User: The target is H/ACA ribonucleoprotein complex subunit 2, from Gnathostomata.
Target sequence: MTKVKKEKVSEEGEEAGTGGTDRSYQELIAHLNPIAQPLASKKLSKKLYKCVKKAAKVKNIRRGVKEVQKFINKGEKGIVVMAGDTLPIDVYSHLPVMCEDRSLPYAYIPSKVDLGSSAGSKRPTCVILIKPHEEYQEAYDECLQEVSSLPKPL
Starting binder, the first working design: NEEIRRLIIYLKYFIKRIIRVLKDKRRELERLLRNPDDSEEIREKIREVREEIIRYKRMLRRKERILEELERELQ
All structures and binding outcomes here are computed predictions; nothing has been measured. Take Phe14 to Ala, Arg17 to Lys, Tyr56 to Asn and Lys63 to Phe together. Do they improve the binder's predicted affinity for the target?

Model: No, predicted affinity drops sharply, and the working design stands. In it, Phe14 and Arg17 on helix 1 meet the target's helices, Phe14 against Pro96, Val97 and Glu100, and Arg17 against Ser93, with a hydrogen bond, and Ile35. On helix 2, Tyr56 covers the target's Val97 and Asp101, while Lys63 pairs with Glu100 and touches Leu154. The variant has no reliable modelled pose. Losing two aromatic rings and a positive charge probably hurts, but the shares can't be separated.

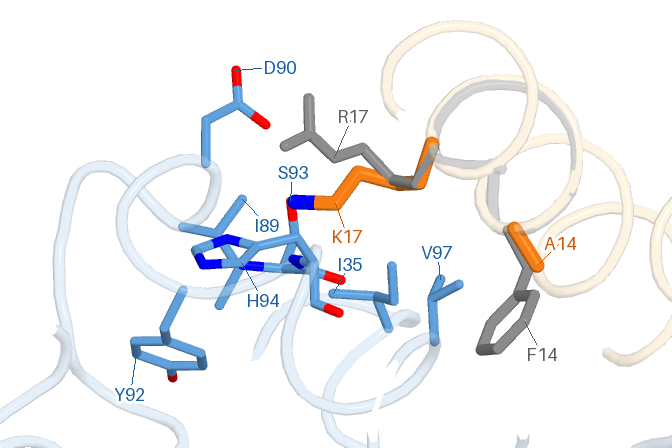
Phe14 to Ala and Arg17 to Lys, with the old side chains gray, the new ones orange and target residues including Ile35, Ser93 and Val97 blue, the variant laid onto the earlier pose. Throughout, dashed lines are the polar contacts of just the one model drawn; the description keeps to bonds found in a majority of the models.

User: Say we engineer Ile18 to Met and Lys63 to Met into the working design. Gain, loss, or no real change in predicted binding?

Model: A large predicted loss, so neither replacement is kept. Ile18, on helix 1, rests on the target's Val97, and Met would still be oily there. Lys63 is the bigger chemical change: its positive charge faces the target's Glu100, and Met has no charge to offer. That may contribute, but the model settles on no trustworthy pose, so the contacts can't confirm it.

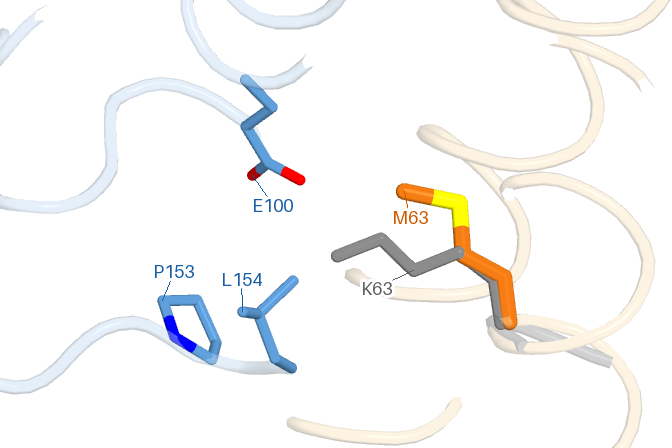
Lys63 to Met beside the target's Glu100, Pro153 and Leu154, the variant laid onto the earlier pose.

User: Describe how the design with Tyr13 to Arg and Lys63 to Glu is predicted to bind, compared with the working design.

Model: It is predicted to bind far more weakly, and the working design is unchanged. Tyr13, on helix 1, lies against Ile35 in a target loop; Arg would put a charge beside that oily residue. Lys63 to Glu turns an attraction to the target's Glu100 into a meeting of two negative charges, a likely source of trouble. Again no dependable pose emerges, and the two effects remain entangled.

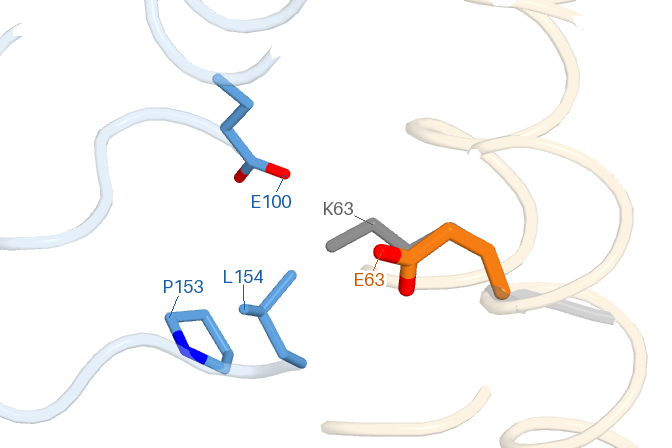
Lys63 to Glu beside the target's Glu100, Pro153 and Leu154, the variant laid onto the earlier pose.

User: Do Leu11 to Val, Tyr13 to Ser, Tyr56 to Phe and Lys63 to Val weaken or strengthen the predicted grip on the target?

Model: Neither; the predicted grip is essentially unchanged, and the replacements are not carried forward. Val63 gives up the salt bridge to the target's Glu100 and only grazes Leu154. Yet Ser13 hydrogen-bonds to Asp90, and Phe56 keeps Val97 and Asp101 while adding Glu100. Val11 makes only slight contact, as Leu11 did. The binder also shifts, with Tyr10 leaving Gln37 and Pro153 for Pro88 and Ile89. Gains may offset losses here, so losing Lys63's charge need not be ruinous in every combination.

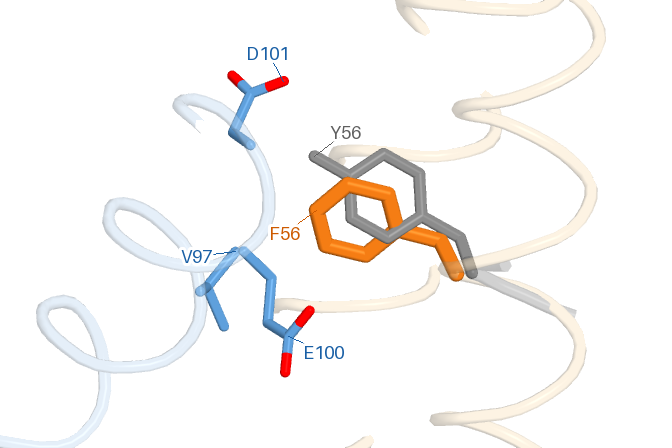
Tyr56 to Phe near the target's Val97, Glu100 and Asp101, the old binder laid onto the new pose.

User: Does the pair Phe14 to Leu and Glu52 to Pro favour predicted binding or disfavour it?

Model: It strongly disfavours predicted binding, so the working design stays. Leu14 is oily but lacks the ring that Phe14 lays on the target's Pro96, Val97 and Glu100. Glu52, on helix 2, forms a salt bridge with the target's Arg102. Pro can't supply that charge, and it commonly disrupts helices, which may be why no confident arrangement is found. The pair doesn't show what Leu14 would do alone.

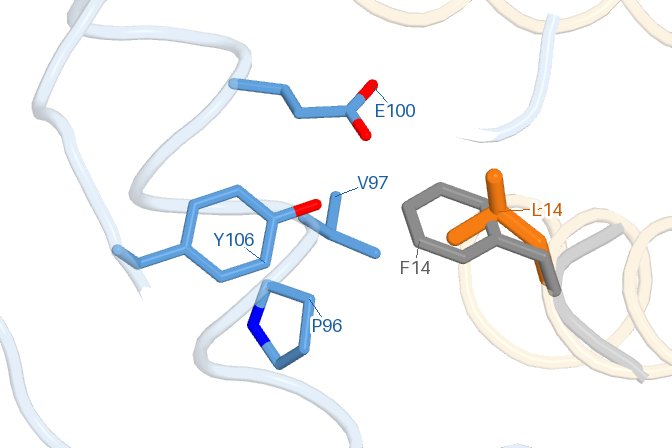
Phe14 to Leu near the target's Pro96, Val97, Glu100 and Tyr106.

User: Do Glu52 to Tyr and Ile66 to Phe make this a better binder, by prediction?

Model: No, a much worse one by prediction, and neither is kept. Tyr52 has no negative charge to pair with the target's Arg102, a plausible cost. Farther along helix 2, Ile66 sits on Leu154 in a target loop. Phe stays oily but is larger; whether it fits can't be judged, because the modelled complex is unreliable.

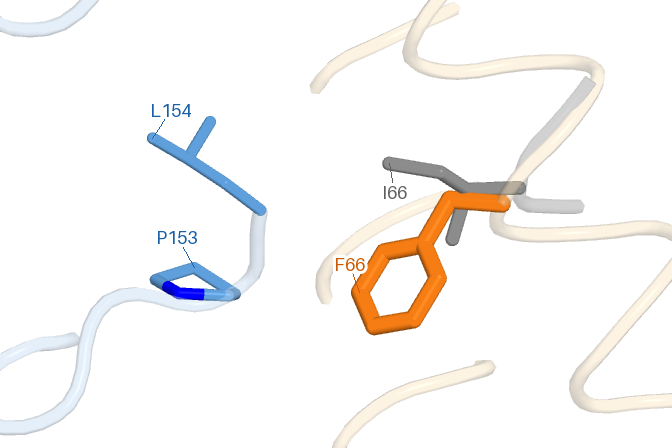
Ile66 to Phe beside the target's Pro153 and Leu154.

User: Do Ile9 to Lys and Phe14 to Trp improve the predicted affinity?

Model: No, predicted affinity falls steeply, and the working design remains. Ile9, on helix 1, covers the target's Pro34 with an oily side chain, and Lys replaces it with a charged one. Trp14 keeps an aromatic surface but is bulkier than Phe beside Pro96, Val97 and Glu100. Either change could be to blame; no steady pose tells us which.

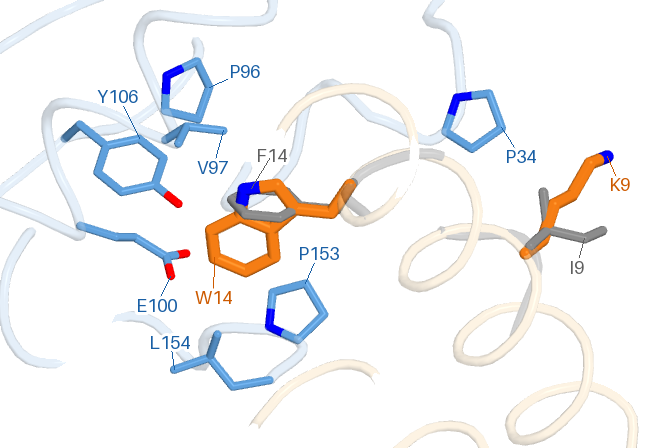
Ile9 to Lys and Phe14 to Trp, near target residues including Pro34, Pro96, Val97 and Glu100, the variant laid onto the earlier pose.

User: Say we engineer Tyr10 to Leu and Arg17 to Met. Gain, loss, or no real change in predicted binding?

Model: A large predicted gain, and both replacements are carried forward. Leu10 keeps Tyr10's contacts with the target's Gln37 and Pro153 and adds Ile35. Met17 loses Arg17's hydrogen bond to Ser93 and its contact with Ile35, but lies on Ser93 and His94. Nearby, the binder's Tyr13 gains a hydrogen bond and packing at Ser93. Some helix 2 contacts thin out: Arg55 packs less on Asp101, and Met59 leaves Val97. Two flexible or compact oily side chains may suit this surface better, though their shares are unknown.

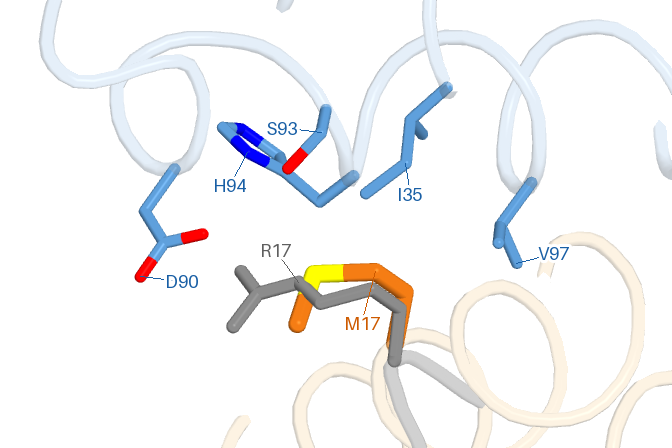
Arg17 to Met near the target's Ile35, Asp90, Ser93, His94 and Val97.

User: Describe how adding Tyr13 to Met and Val21 to Leu is predicted to change binding relative to this new working design.

Model: It is predicted to bind more tightly, and both are carried forward. Met13 drops Tyr13's hydrogen bonds to the target's Asp90 and Ser93 but packs on Ile35, Ile89 and Ser93. Leu21, farther along helix 1, turns Val21's faint touch on His94 and Val97 into real packing, plausibly because it is longer. On helix 2, Arg62 gains a salt bridge with Glu100, and Arg55 and Met59 regain packing on Asp101 and Val97 respectively, while Tyr56 leaves Val97.

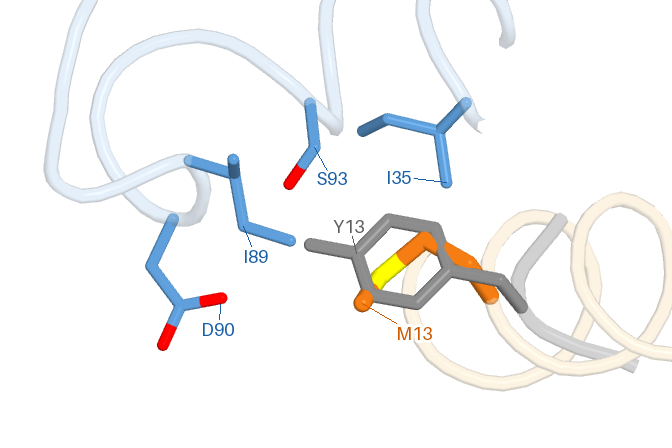
Tyr13 to Met near the target's Ile35, Ile89, Asp90 and Ser93.

User: Do Arg20 to Thr and Arg55 to Lys weaken or strengthen the predicted grip?

Model: They weaken it greatly by prediction, so both arginines stay. Arg20, on helix 1, makes only slight contact with the target's Asp90 and His94. Arg55, on helix 2, packs on and pairs with Asp101, though it also sits near the like-charged Arg102. Lys keeps the positive charge, so the size of the fall isn't explained by the contacts, and no confident pose is available to help.

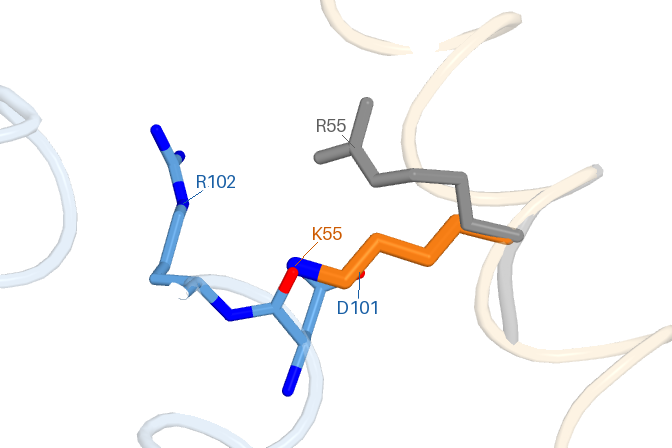
Arg55 to Lys near the target's Asp101 and Arg102, the variant laid onto the earlier pose.

User: Does the combination of Leu10 to Phe and Ile66 to Leu favour predicted binding or disfavour it?

Model: It disfavours predicted binding, and the working design keeps Leu10 and Ile66. Phe10 holds the target's Gln37 and Pro153 but loses Ile35 and Leu154. Leu66 packs on Leu154, where Ile66 only brushed it, and Tyr56 regains Val97. Those gains evidently don't compensate; the poorer coverage by the larger, stiffer Phe10 is a possible reason.

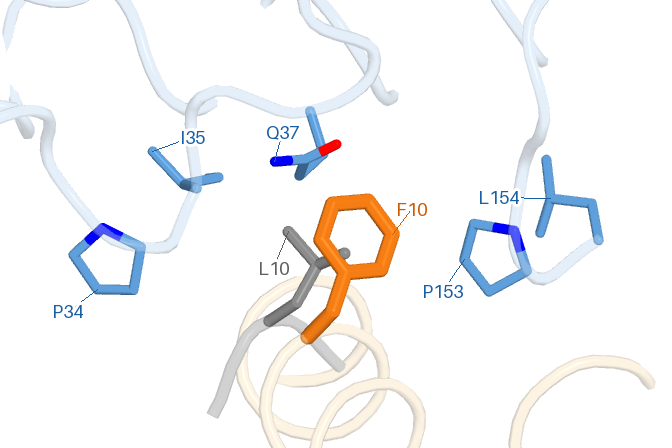
Leu10 to Phe near the target's Pro34, Ile35, Gln37, Pro153 and Leu154.

User: Do Lys16 to Thr and Met59 to His make a better binder, by prediction?

Model: No, a far worse one by prediction, and neither is kept. Met59, on helix 2, spans the target's Val97, Glu100 and Asp101. His59 gains a hydrogen bond to Asp101 but keeps packing only there. Thr16 loses Lys16's slight contact with Asp90, and Arg62's salt bridge to Glu100 disappears. Swapping an oily side chain for a polar one probably costs cover over Val97.

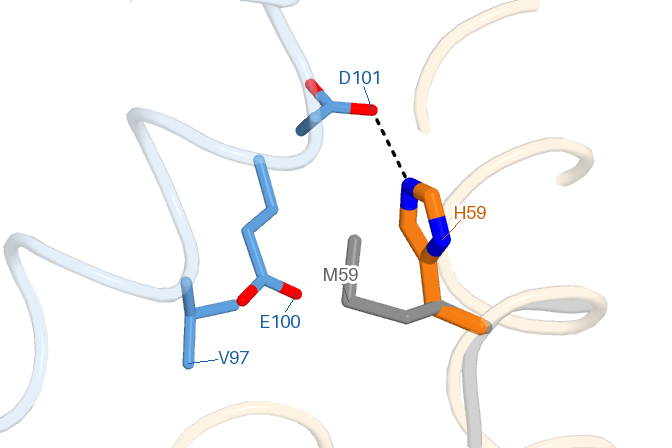
Met59 to His near the target's Val97, Glu100 and Asp101.

User: Do Leu10 to Tyr, Met13 to His, Phe14 to Met and Ile66 to Asn improve the predicted affinity?

Model: Yes, predicted affinity improves, and all four are carried forward, returning position 10 to its original Tyr. Tyr10 holds the target's Ile35 and Gln37 but leaves Pro153 and Leu154. His13 trades Ser93 for Pro34 while keeping Ile35 and Ile89. Met14 packs on Ile35 and Pro96, giving up Val97 and Glu100, while Met17 picks up Val97. Asn66, like Ile66, barely meets Leu154, so a polar side chain may cost little there. The contacts don't show which replacement drives the gain.

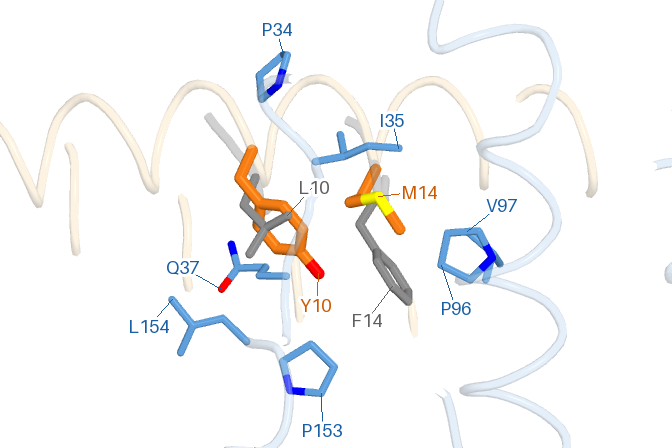
Leu10 to Tyr and Phe14 to Met, near target residues including Ile35, Gln37, Pro96 and Val97.

User: Say we engineer Leu11 to Phe and Tyr56 to Asn into this design. Gain, loss, or no real change in predicted binding?

Model: A large predicted loss, so Leu11 and Tyr56 remain. Phe11 keeps the target's Leu154 and adds Pro153, but the surroundings rearrange: Leu7 leaves Leu154, Tyr10 swaps Gln37 for Pro153, and His13 leaves Pro34. Asn56 barely reaches Asp101, where Tyr56 packs. Losing that aromatic surface may matter, even though Lys16 gains a salt bridge with Asp90.

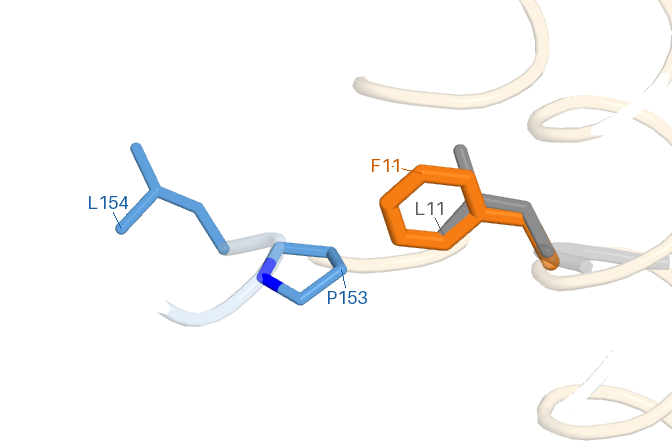
Leu11 to Phe beside the target's Pro153 and Leu154.

User: Describe how the design with Glu3 to Tyr and Leu7 to Ala is predicted to bind, compared with the working design.

Model: It is predicted to bind about equally well, and the replacements are not carried forward. Ala7 is smaller and only skims the target's Leu154, where Leu7 packs. Tyr3 adds a faint touch there, and Tyr10 now packs on it too. His13 gains a hydrogen bond to Ser93 and Lys16 a salt bridge to Asp90, but His13 leaves Pro34 and Met17 leaves Val97. Gains and losses may roughly cancel.

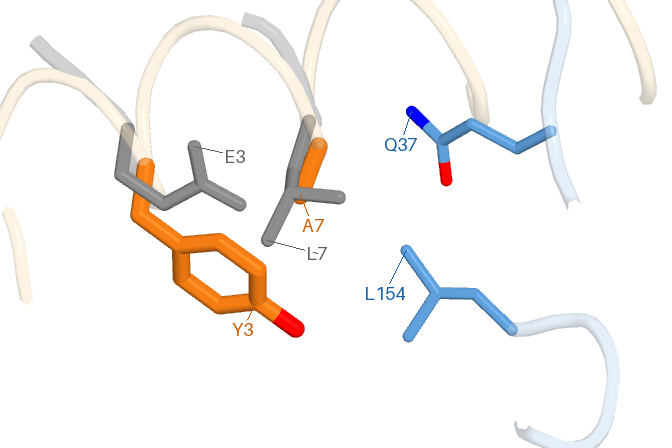
Glu3 to Tyr and Leu7 to Ala near the target's Gln37 and Leu154.

User: Do Met14 to Leu, Arg20 to Tyr, Leu21 to Met and Tyr56 to Gly weaken or strengthen the predicted grip?

Model: They weaken it by prediction, and none is kept. Leu14 exchanges the target's Ile35 and Pro96 for Val97. Met21 keeps Val97 and adds Asp101 but loses His94. Gly56, with no side chain, loses Tyr56's contact with Asp101, a likely cost. Position 20 has no steady target contact either way. The binder shifts as well, and Tyr10 and His13 lose contacts with Gln37, Pro34 and Ile35.

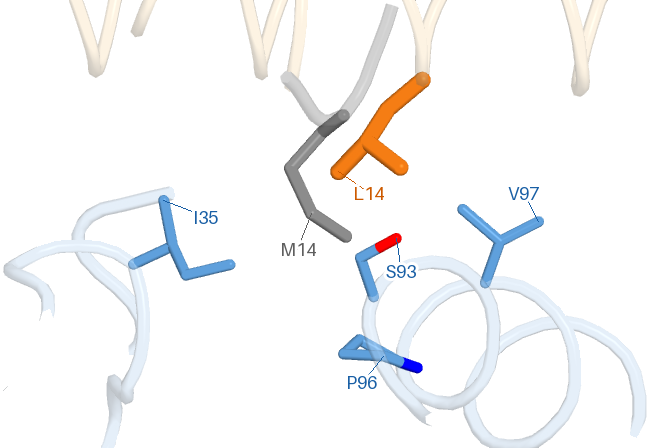
Met14 to Leu near the target's Ile35, Ser93, Pro96 and Val97.

User: Which design is the overall best, and how does it differ from the start?

Model: The best is the design that took Tyr10, His13, Met14 and Asn66 together, predicted to bind far better than the start. Its net differences are Tyr13 to His, Phe14 to Met, Arg17 to Met, Val21 to Leu and Ile66 to Asn.
Final binder: NEEIRRLIIYLKHMIKMIIRLLKDKRRELERLLRNPDDSEEIREKIREVREEIIRYKRMLRRKERNLEELERELQ

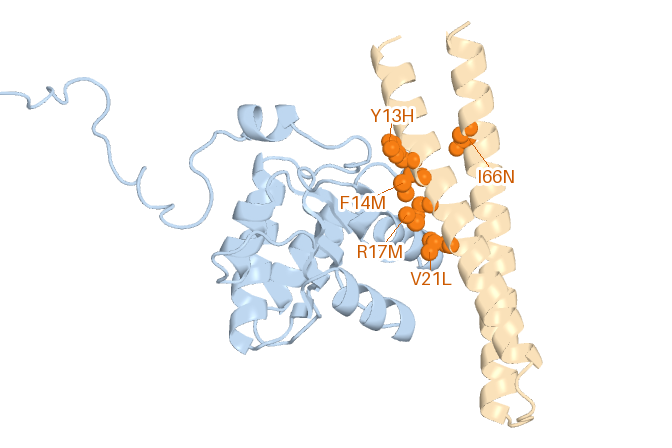
The whole final complex, with the target pale blue, the binder pale orange and the side chains that differ from the start as orange spheres.

User: What, then, does this target want from a binder?

Model: The predictions favour an oily strip on helix 1 and a charged, partly oily face on helix 2. On helix 1, Met17, Ile18 and Leu21 cover the target's Val97 and its neighbours, Met14 reaches Ile35 and Pro96, and Tyr10 and His13 hold the loop around Ile35. Position 10 depends on context: Leu and Tyr each arrived in improved designs, while Phe came with a loss. At position 14, Met arrived with a gain; Ala, Leu and Trp came only in weaker combinations.

On helix 2, charges should complement the target's: Glu52 faces Arg102, Arg55 faces Asp101, and Arg62 and Lys63 face Glu100. Keeping Glu52 and Arg55 looks prudent, since every replacement tried there accompanied a large loss. Lys63 is less clear-cut, because Val was tolerated in one combination, but Glu is a poor prospect beside Glu100. Met59 is best left oily, and position 56 seems to want an aromatic ring: Phe was tolerated, while Asn and Gly came with losses.

Avoid proline within the helices, and be wary of placing charge against the oily loop at Pro34 and Ile35. Most replacements were tested together, so these are leanings drawn from predictions, not proven rules for single positions.